Researcher: The target is a DUF6898 domain-containing protein from Rhodospirillales: MVGNRAPGKGQTAGNGAGNGVGEVLFEFQRVGSYLKVMAIDPVTATEVSVVGPATGSLELLKRTAISKLQFVLKRDAAKR

The starting antibody Fv, with its heavy (HC) and light (LC) chains each numbered sequentially, is: VH: QVQLVQSGAEVKKPGSSVKVSCKASGYSIIQHSLHWVRQAPGQGLEWMGIIDPFNDDAYYNQRFKGRVTITADESTSTAYMELSSLRSEDTAVYYCAREEKRNNYLEYWGQGTLVTVSS VL: DIVMTQTPLSLSVTPGQPASISCRSSQSLLSSKGINYLHWYLQKPGQSPQLLIYKASNRLSGVPDRFSGSGSGTDFTLKISRVEAEDVGVYYCMQSNQGPETFGQGTKLEIK

Computed backbone of the complex, before any changes:
Amino acid sequence: MVGNRAPGKGQTAGNGAGNGVGEVLFEFQRVGSYLKVMAIDPVTATEVSVVGPATGSLELLKRTAISKLQFVLKRDAAKR
Amino acid sequence: QVQLVQSGAEVKKPGSSVKVSCKASGYSIIQHSLHWVRQAPGQGLEWMGIIDPFNDDAYYNQRFKGRVTITADESTSTAYMELSSLRSEDTAVYYCAREEKRNNYLEYWGQGTLVTVSS
Amino acid sequence: DIVMTQTPLSLSVTPGQPASISCRSSQSLLSSKGINYLHWYLQKPGQSPQLLIYKASNRLSGVPDRFSGSGSGTDFTLKISRVEAEDVGVYYCMQSNQGPETFGQGTKLEIK
């Protein structure tokens, strides 16, 4: 999808499902051909971002971002 | 300290392919997207595409669609850009670059890889 | 694609004098959140591009305060209040409001 006008950057709070992840903060930006979502764990200040299709579901991409955040947090905890 | 270190210069014949590597350190490569940008000699900068290494999802400048493939290997912390069906006008320095965490401006750049396409 | 047009394409400046570079976009770079997704880079001879200004007017930490960015929507300006020898190189504006990301054609700054 080329040429889609990106919406502005937004920030919302969401519930992170799964072990060890509670409240997750989100920021997003639509960049025409793709959508970018940042997921932030407020407890650890760990941040991850994902990209997805500009025409795709924001809710689906938020879930993908949570999955990435959970993966990173689990790996970081194992290294301690 | 984020570092992006690219593979060395290459000389290629027209019609062949090139694969440039970009090794990331100072962060987990899956946390943030990587971009590829090229610069022909004496010319400006041209954005080629972006990859999210977590899902191996890539989005390309349509001008390169069909010839460019961007991939990543988390286990080696390395991203790759492959450009096929090379032409003389593909002679350029190729850069990998990482976004600032929350924004889509390019804060960290690799040192560049010169690819020369000549017969 | 959003076309980015820089003027001038070349600039020869006596040290200590000001410099001004214009960047115009074919579409507004102002997001619905009031953020201008316009960034300025300097590429010194033989080096990778380096970020100077992000989101139109924000100086990256470590960039001297003689550099300033201004503008909104479709018209943006980079100013150097007193040009120094280390400022030599090619300046690029870049938009990241709409994919594909695009750069201006560059402005070469030289010392007279």

Modeller: All structures and binding effects here are predictions, not measurements, and may be mistaken.

Researcher: What happens in the first trial, with HC D52L and E100G?

Modeller: The pair underperforms in silico, so the start remains the incumbent. HC D52 forms a salt bridge with target K68 and a hydrogen bond to the target's V51 backbone, neither of which a leucine side chain can make. HC E100 only grazes target K36. The mutant has no reliable modelled pose, so blaming the lost acid at HC 52 is an inference.

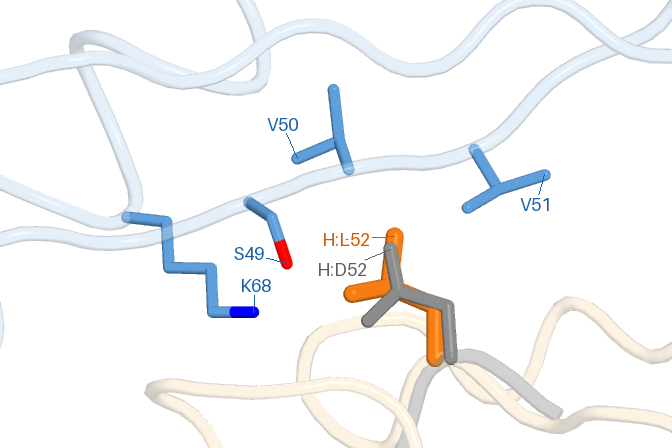
HC D52L beside target V50, V51 and K68, with the old side chain gray, the new one orange and target residues blue. These views use one predicted model apiece and draw its polar contacts as dashes; a bond that most other predictions lack is treated as absent in the text.

Researcher: And HC I30D with LC K33N and K55D?

Modeller: Predicted affinity is about the same, and the mutations are dropped. HC 30 trades packing against target F71 for a salt bridge with target R75, perhaps an even exchange. LC 33 loses its contact with target G8 and K9, while LC 55 has no lasting contact either way.

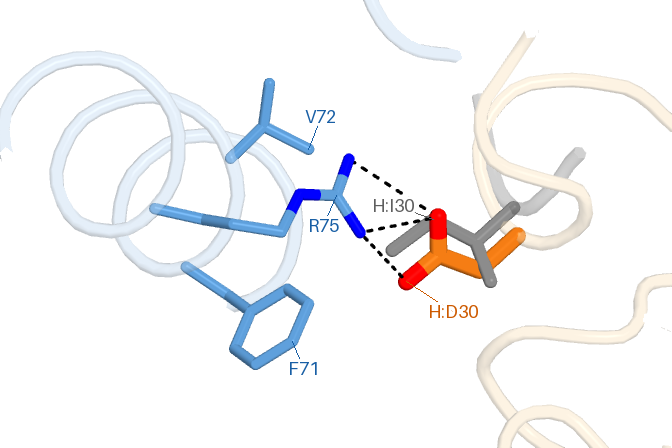
HC I30D near target F71, V72 and R75.

Researcher: What about HC E100S and K101I, in CDR-H3?

Modeller: This design is predicted to bind far more tightly and becomes the incumbent. Both old residues only skim the target. Both new ones make backbone hydrogen bonds to target K36, and HC I101 rests against target M38, E47 and V48. Replacing two long, charged side chains probably lets the loop settle onto these strands, though their shares cannot be separated.

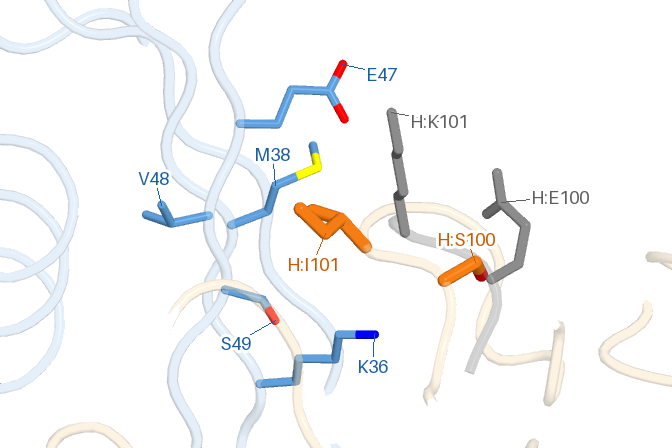
HC K101I and E100S with target K36, M38, E47, V48 and S49.

Researcher: From there, how do HC I101V and R102M with LC N97D fare?

Modeller: They are predicted to weaken binding. HC V101 keeps the isoleucine's contacts, and LC D97 adds a backbone hydrogen bond to target Q29. The likelier cost is at HC 102, where methionine lies against target M38, I40 and E47 but cannot replace arginine's salt bridges to target E27 and E47.

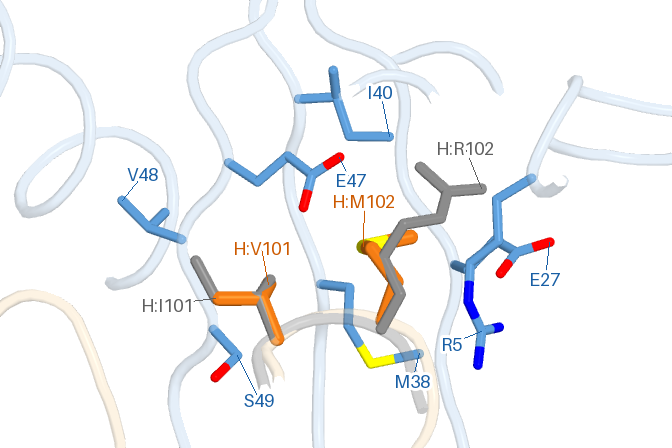
HC I101V and R102M with target E27, M38, I40, E47 and V48.

Researcher: What do LC K33N and G99I do?

Modeller: Predicted affinity is lower, so the incumbent stays. LC I99 gains packing against target Y34, but LC 33 gives up contact with target G10 and a hydrogen bond to the target's F28 backbone. HC I101 also slips off target M38. Neither mutation can be singled out.

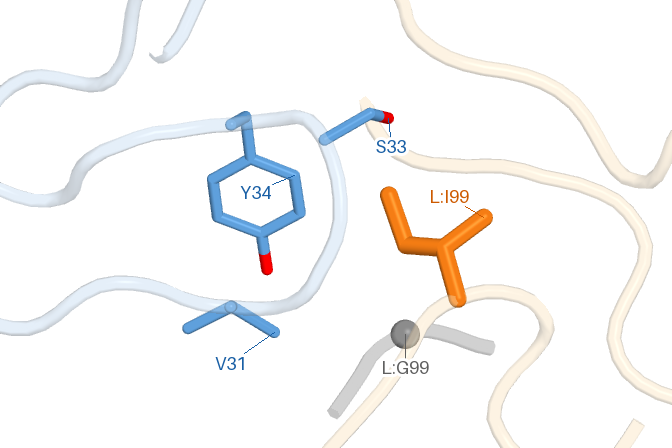
LC G99I near target V31, S33 and Y34.

Researcher: Suppose LC G99I comes with HC Q31I instead?

Modeller: That also underperforms the incumbent in silico. HC 31 stays against target V72, exchanging a hydrogen bond to the target's E47 backbone for one from its own backbone to target K68. LC I99 again meets target Y34. Contacts lost elsewhere, with target P53, M38 and Q29, may outweigh that gain.

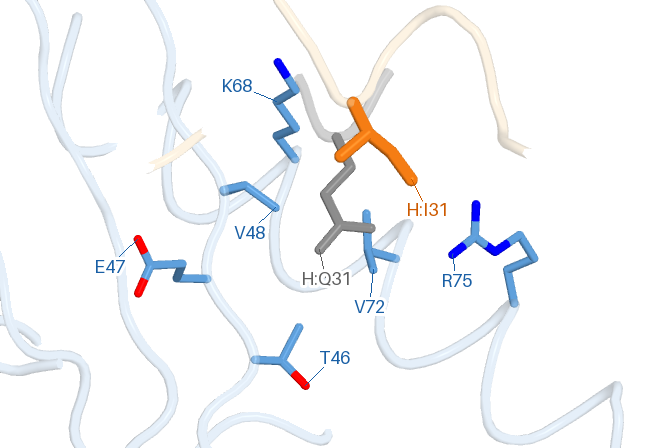
HC Q31I among target E47, K68, V72 and R75.

Researcher: And HC Q31I and D52E with LC K33N?

Modeller: The combination is predicted to strengthen binding, and all three carry forward. HC E52 keeps the bonds to target K68 and V51, and its extra methylene probably explains new packing against target V50. HC I31 and LC N33 behave as before, while CDR-H3 gains backbone hydrogen bonds to target S49 and K36. The glutamate is a plausible contributor, but it is not isolated.

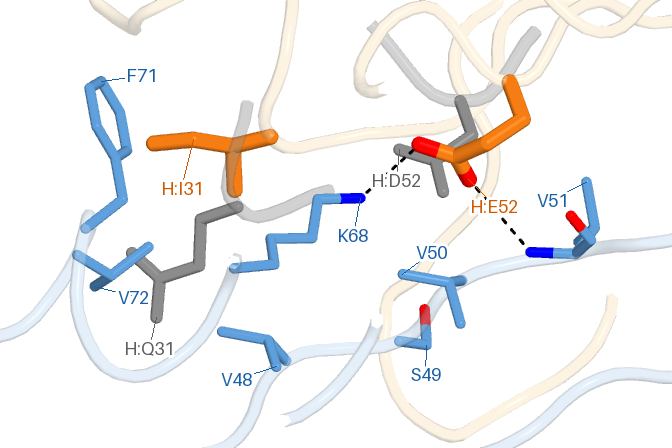
HC D52E and Q31I with target V50, V51, K68 and V72.

Researcher: How does the trial of HC N104D and LC E101V compare?

Modeller: It is predicted to bind more weakly than the new incumbent. HC 104 turns its hydrogen bond with target K36 into a salt bridge but loses packing against target V31. LC 101 loses its faint contacts. Since HC E99 already pairs with that lysine, a second acid may not repay the cost of shedding its water.

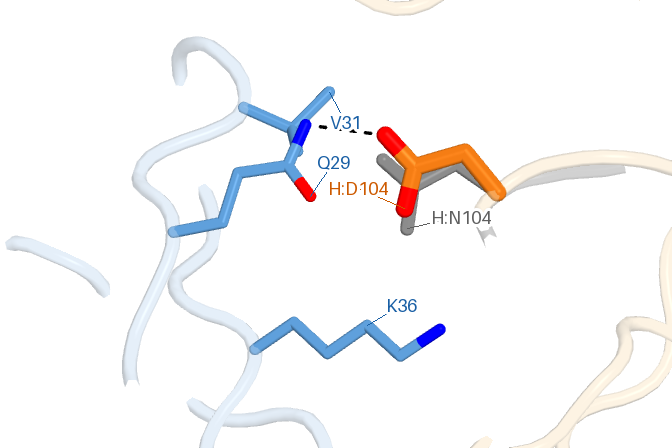
HC N104D with target Q29, V31 and K36.

Researcher: What comes of HC F54S and I101G?

Modeller: Predicted affinity is far lower. HC F54 lies along the target helix at T64, S67, K68 and F71, whereas serine hardly reaches it. Glycine at HC 101 loses the packing against target E47 and V48 and the backbone hydrogen bonds to target K36 and S49. Two hydrophobic anchors seem to disappear at once.

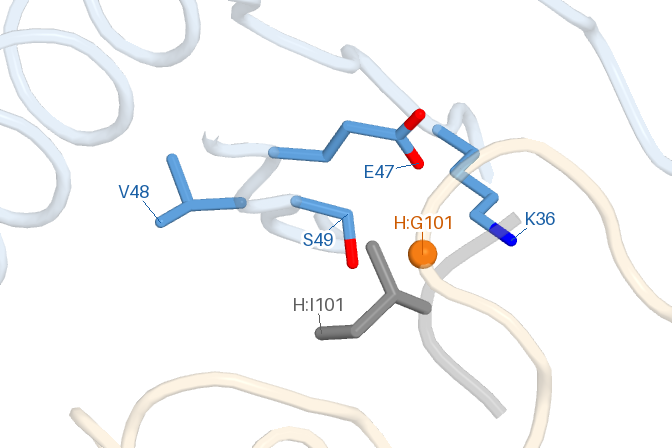
HC I101G beside target K36, E47, V48 and S49.

Researcher: And HC F54Y with S100A?

Modeller: Predicted binding is essentially unchanged, and the incumbent stays. HC Y54 adds hydrogen bonds to target S67 and K68 but no longer covers target F71. HC A100 keeps the backbone hydrogen bond to target K36, suggesting that serine's hydroxyl is dispensable.

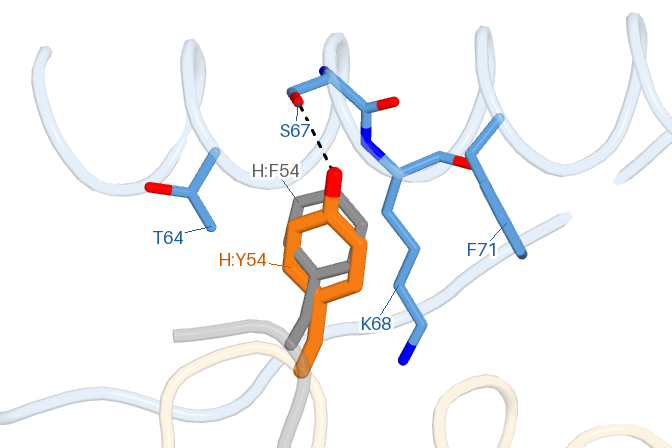
HC F54Y with target T64, S67, K68 and F71.

Researcher: What is the effect of HC F54K and R102E?

Modeller: They underperform severely in silico. Lysine removes the aromatic ring from the target helix, and glutamate puts a negative charge where arginine pairs with target E27 and E47. Lost packing and repulsion are reasonable guesses, but the mutant cannot be placed on the target with confidence.

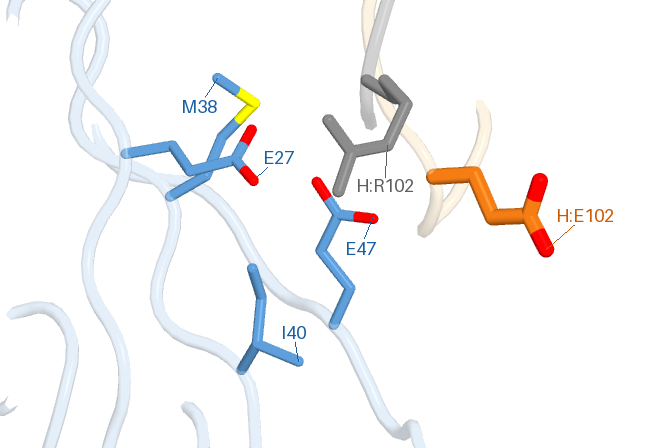
HC R102E near target E27, M38, I40 and E47.

Researcher: How about HC E52D, E99Q and I101F?

Modeller: These are predicted to weaken binding greatly. HC D52 retains the glutamate's contacts, but neutral HC Q99 loses the salt bridge to target K36 and the hydrogen bond to target Y34. HC F101 packs more broadly yet loses its backbone hydrogen bond to target S49. The missing charge, the bulky ring or both could be responsible.

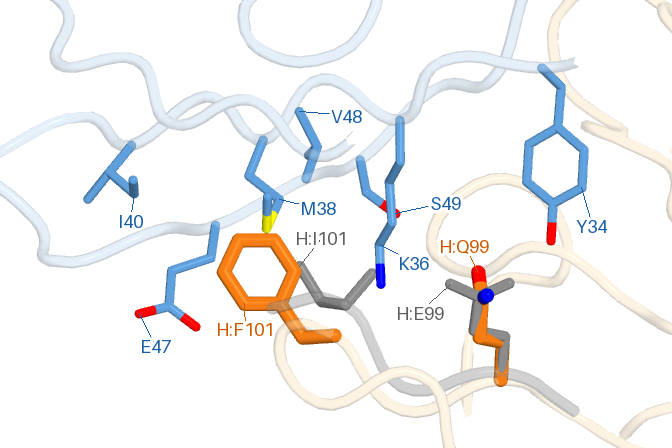
HC I101F and E99Q with target Y34, K36, M38, E47 and S49.

Researcher: What about HC I30V, S100F and N104D?

Modeller: Predicted affinity is lower than the incumbent's. HC V30 still touches target F71 but loses its backbone hydrogen bond to target K68. HC 100, 101 and 104 all lose hydrogen bonds to target K36, so phenylalanine may be unsettling a loop that accommodates serine or alanine.

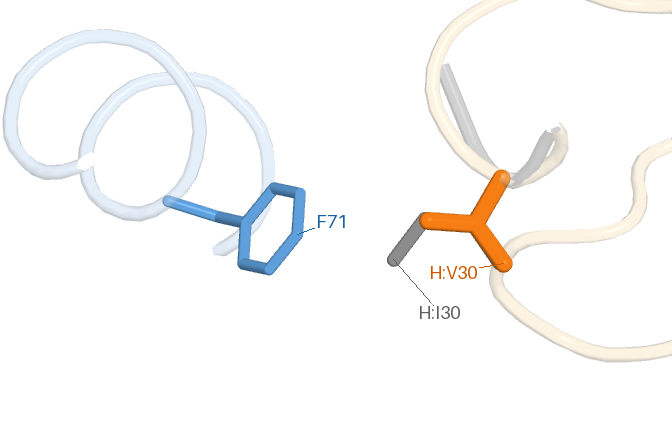
HC I30V beside target F71.

Researcher: And HC R102F with LC E101W?

Modeller: This variant is predicted to bind more weakly. Like methionine, HC F102 covers target M38, I40 and E47 at the price of the salt bridges, while LC W101 only brushes the target. Hydrophobic contact again appears a poor substitute for positive charge beside target E27 and E47.

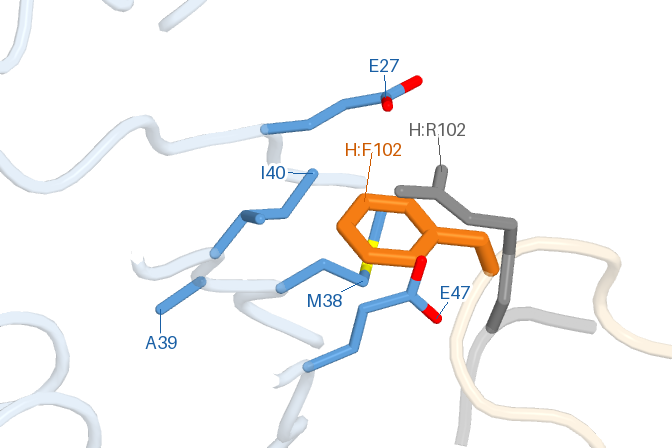
HC R102F among target E27, M38, I40 and E47.

Researcher: Where do HC I50P and E52Y lead?

Modeller: To much lower predicted affinity, with a shifted pose. Proline loses HC I50's packing against target Y34 and V51, and may distort the local backbone. HC Y52 still touches target V51 but loses the hydrogen bond to it and the salt bridge to target K68.

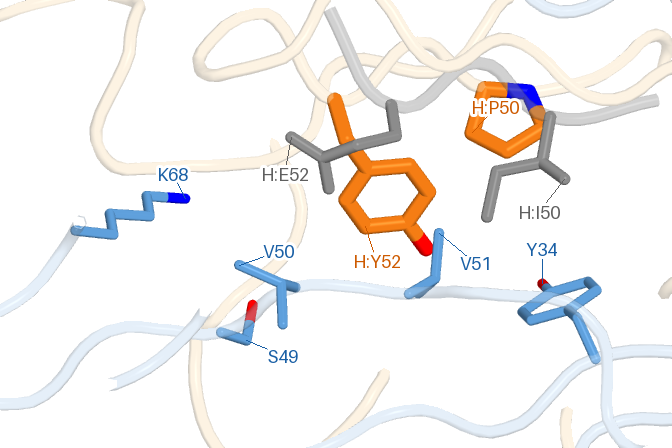
HC E52Y and I50P with target Y34, V50, V51 and K68.

Researcher: What happens with HC S28T and E52D plus LC G99T?

Modeller: They roughly match the incumbent in silico and are not kept. HC T28 retains the hydrogen bond to target R75 and adds contact with target F71. LC T99 hydrogen-bonds to target V31 and S33, replacing glycine's bond to target G32. HC D52 loses target V50 but keeps the salt bridge. Gains and losses seem to cancel.

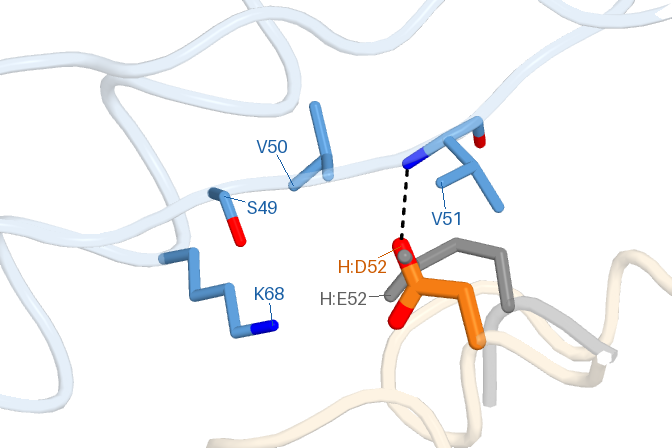
HC E52D with target S49, V50, V51 and K68.

Researcher: How do LC G99I and E101Y fare together?

Modeller: They outperform the incumbent in silico and both carry forward. In place of glycine's bond to target G32, LC I99 pairs backbone to backbone with target V31 and nestles against target V31 and Y34. LC Y101, like the glutamate, makes only glancing contact. The added packing may help, but LC G99I also appears in two earlier losing trials, so any benefit seems to depend on the tyrosine or other surrounding mutations. The contacts do not settle which.

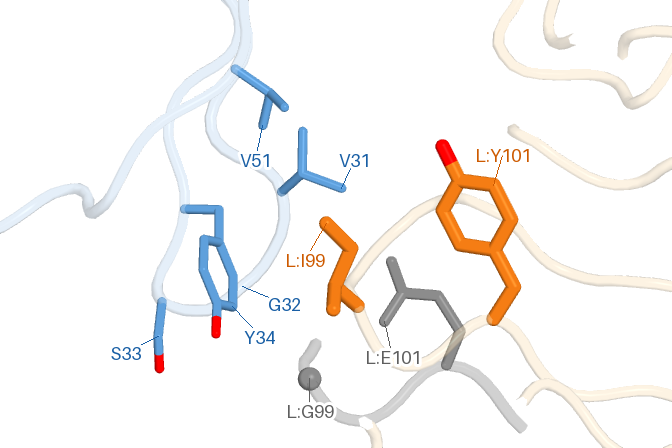
LC G99I and E101Y with target V31, G32, S33 and Y34.

Researcher: And HC I31E, E52V and F54W?

Modeller: That design is predicted to bind far more weakly, and its pose moves. HC E31 loses packing against target V72, and HC V52 cannot form the salt bridge to target K68. HC W54 still lies on the helix, so the other two are likelier causes, although its bulk could contribute.

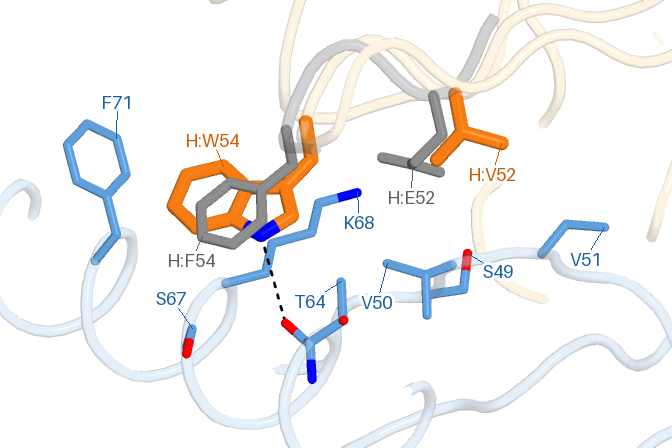
HC F54W and E52V with target V51, T64, S67, K68 and F71.

Researcher: Which design is best overall?

Modeller: The incumbent, carrying HC Q31I, D52E, E100S and K101I with LC K33N, G99I and E101Y. It is predicted to bind far more tightly than the start, with a confidently modelled interface. Its sequence is: VH: QVQLVQSGAEVKKPGSSVKVSCKASGYSIIIHSLHWVRQAPGQGLEWMGIIEPFNDDAYYNQRFKGRVTITADESTSTAYMELSSLRSEDTAVYYCARESIRNNYLEYWGQGTLVTVSS VL: DIVMTQTPLSLSVTPGQPASISCRSSQSLLSSNGINYLHWYLQKPGQSPQLLIYKASNRLSGVPDRFSGSGSGTDFTLKISRVEAEDVGVYYCMQSNQIPYTFGQGTKLEIK

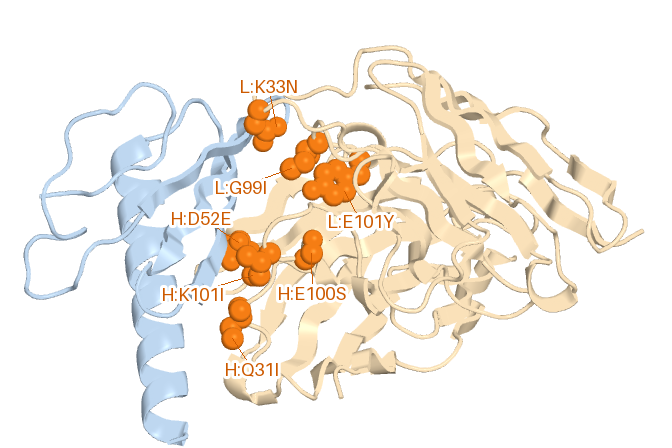
The whole final complex, with the target pale blue, the binder pale orange and side chains that differ from the start as orange spheres.

Researcher: So what does this target want from a binder?

Modeller: Every trial combines mutations, so preferences at single positions are inferred. On the target's strands, the predictions favor a small residue at HC 100, serine or alanine, followed by isoleucine at HC 101, which lies against target E47 and V48 while its backbone bonds to target K36 and S49.

They also favor matched charges: an acid at HC 52 for target K68, glutamate at HC 99 for target K36, and arginine at HC 102 for target E27 and E47. Neutral asparagine suits HC 104.

Along the target helix, they favor phenylalanine or tyrosine at HC 54. Isoleucines at HC 30 and 31 meet target F71 and V72, though HC 30 tolerates aspartate, and a small hydroxyl residue at HC 28 meets target R75. HC Y59, never varied, covers target Y34 and V51 to P53. Isoleucine at LC 99 adds packing against target V31 and Y34, but comes out ahead only in the design that also has LC Y101.

The predictions disfavor removing or reversing those paired charges, shrinking the anchors at HC 54 and 101, and placing phenylalanine at HC 100 or 101 or proline at HC 50.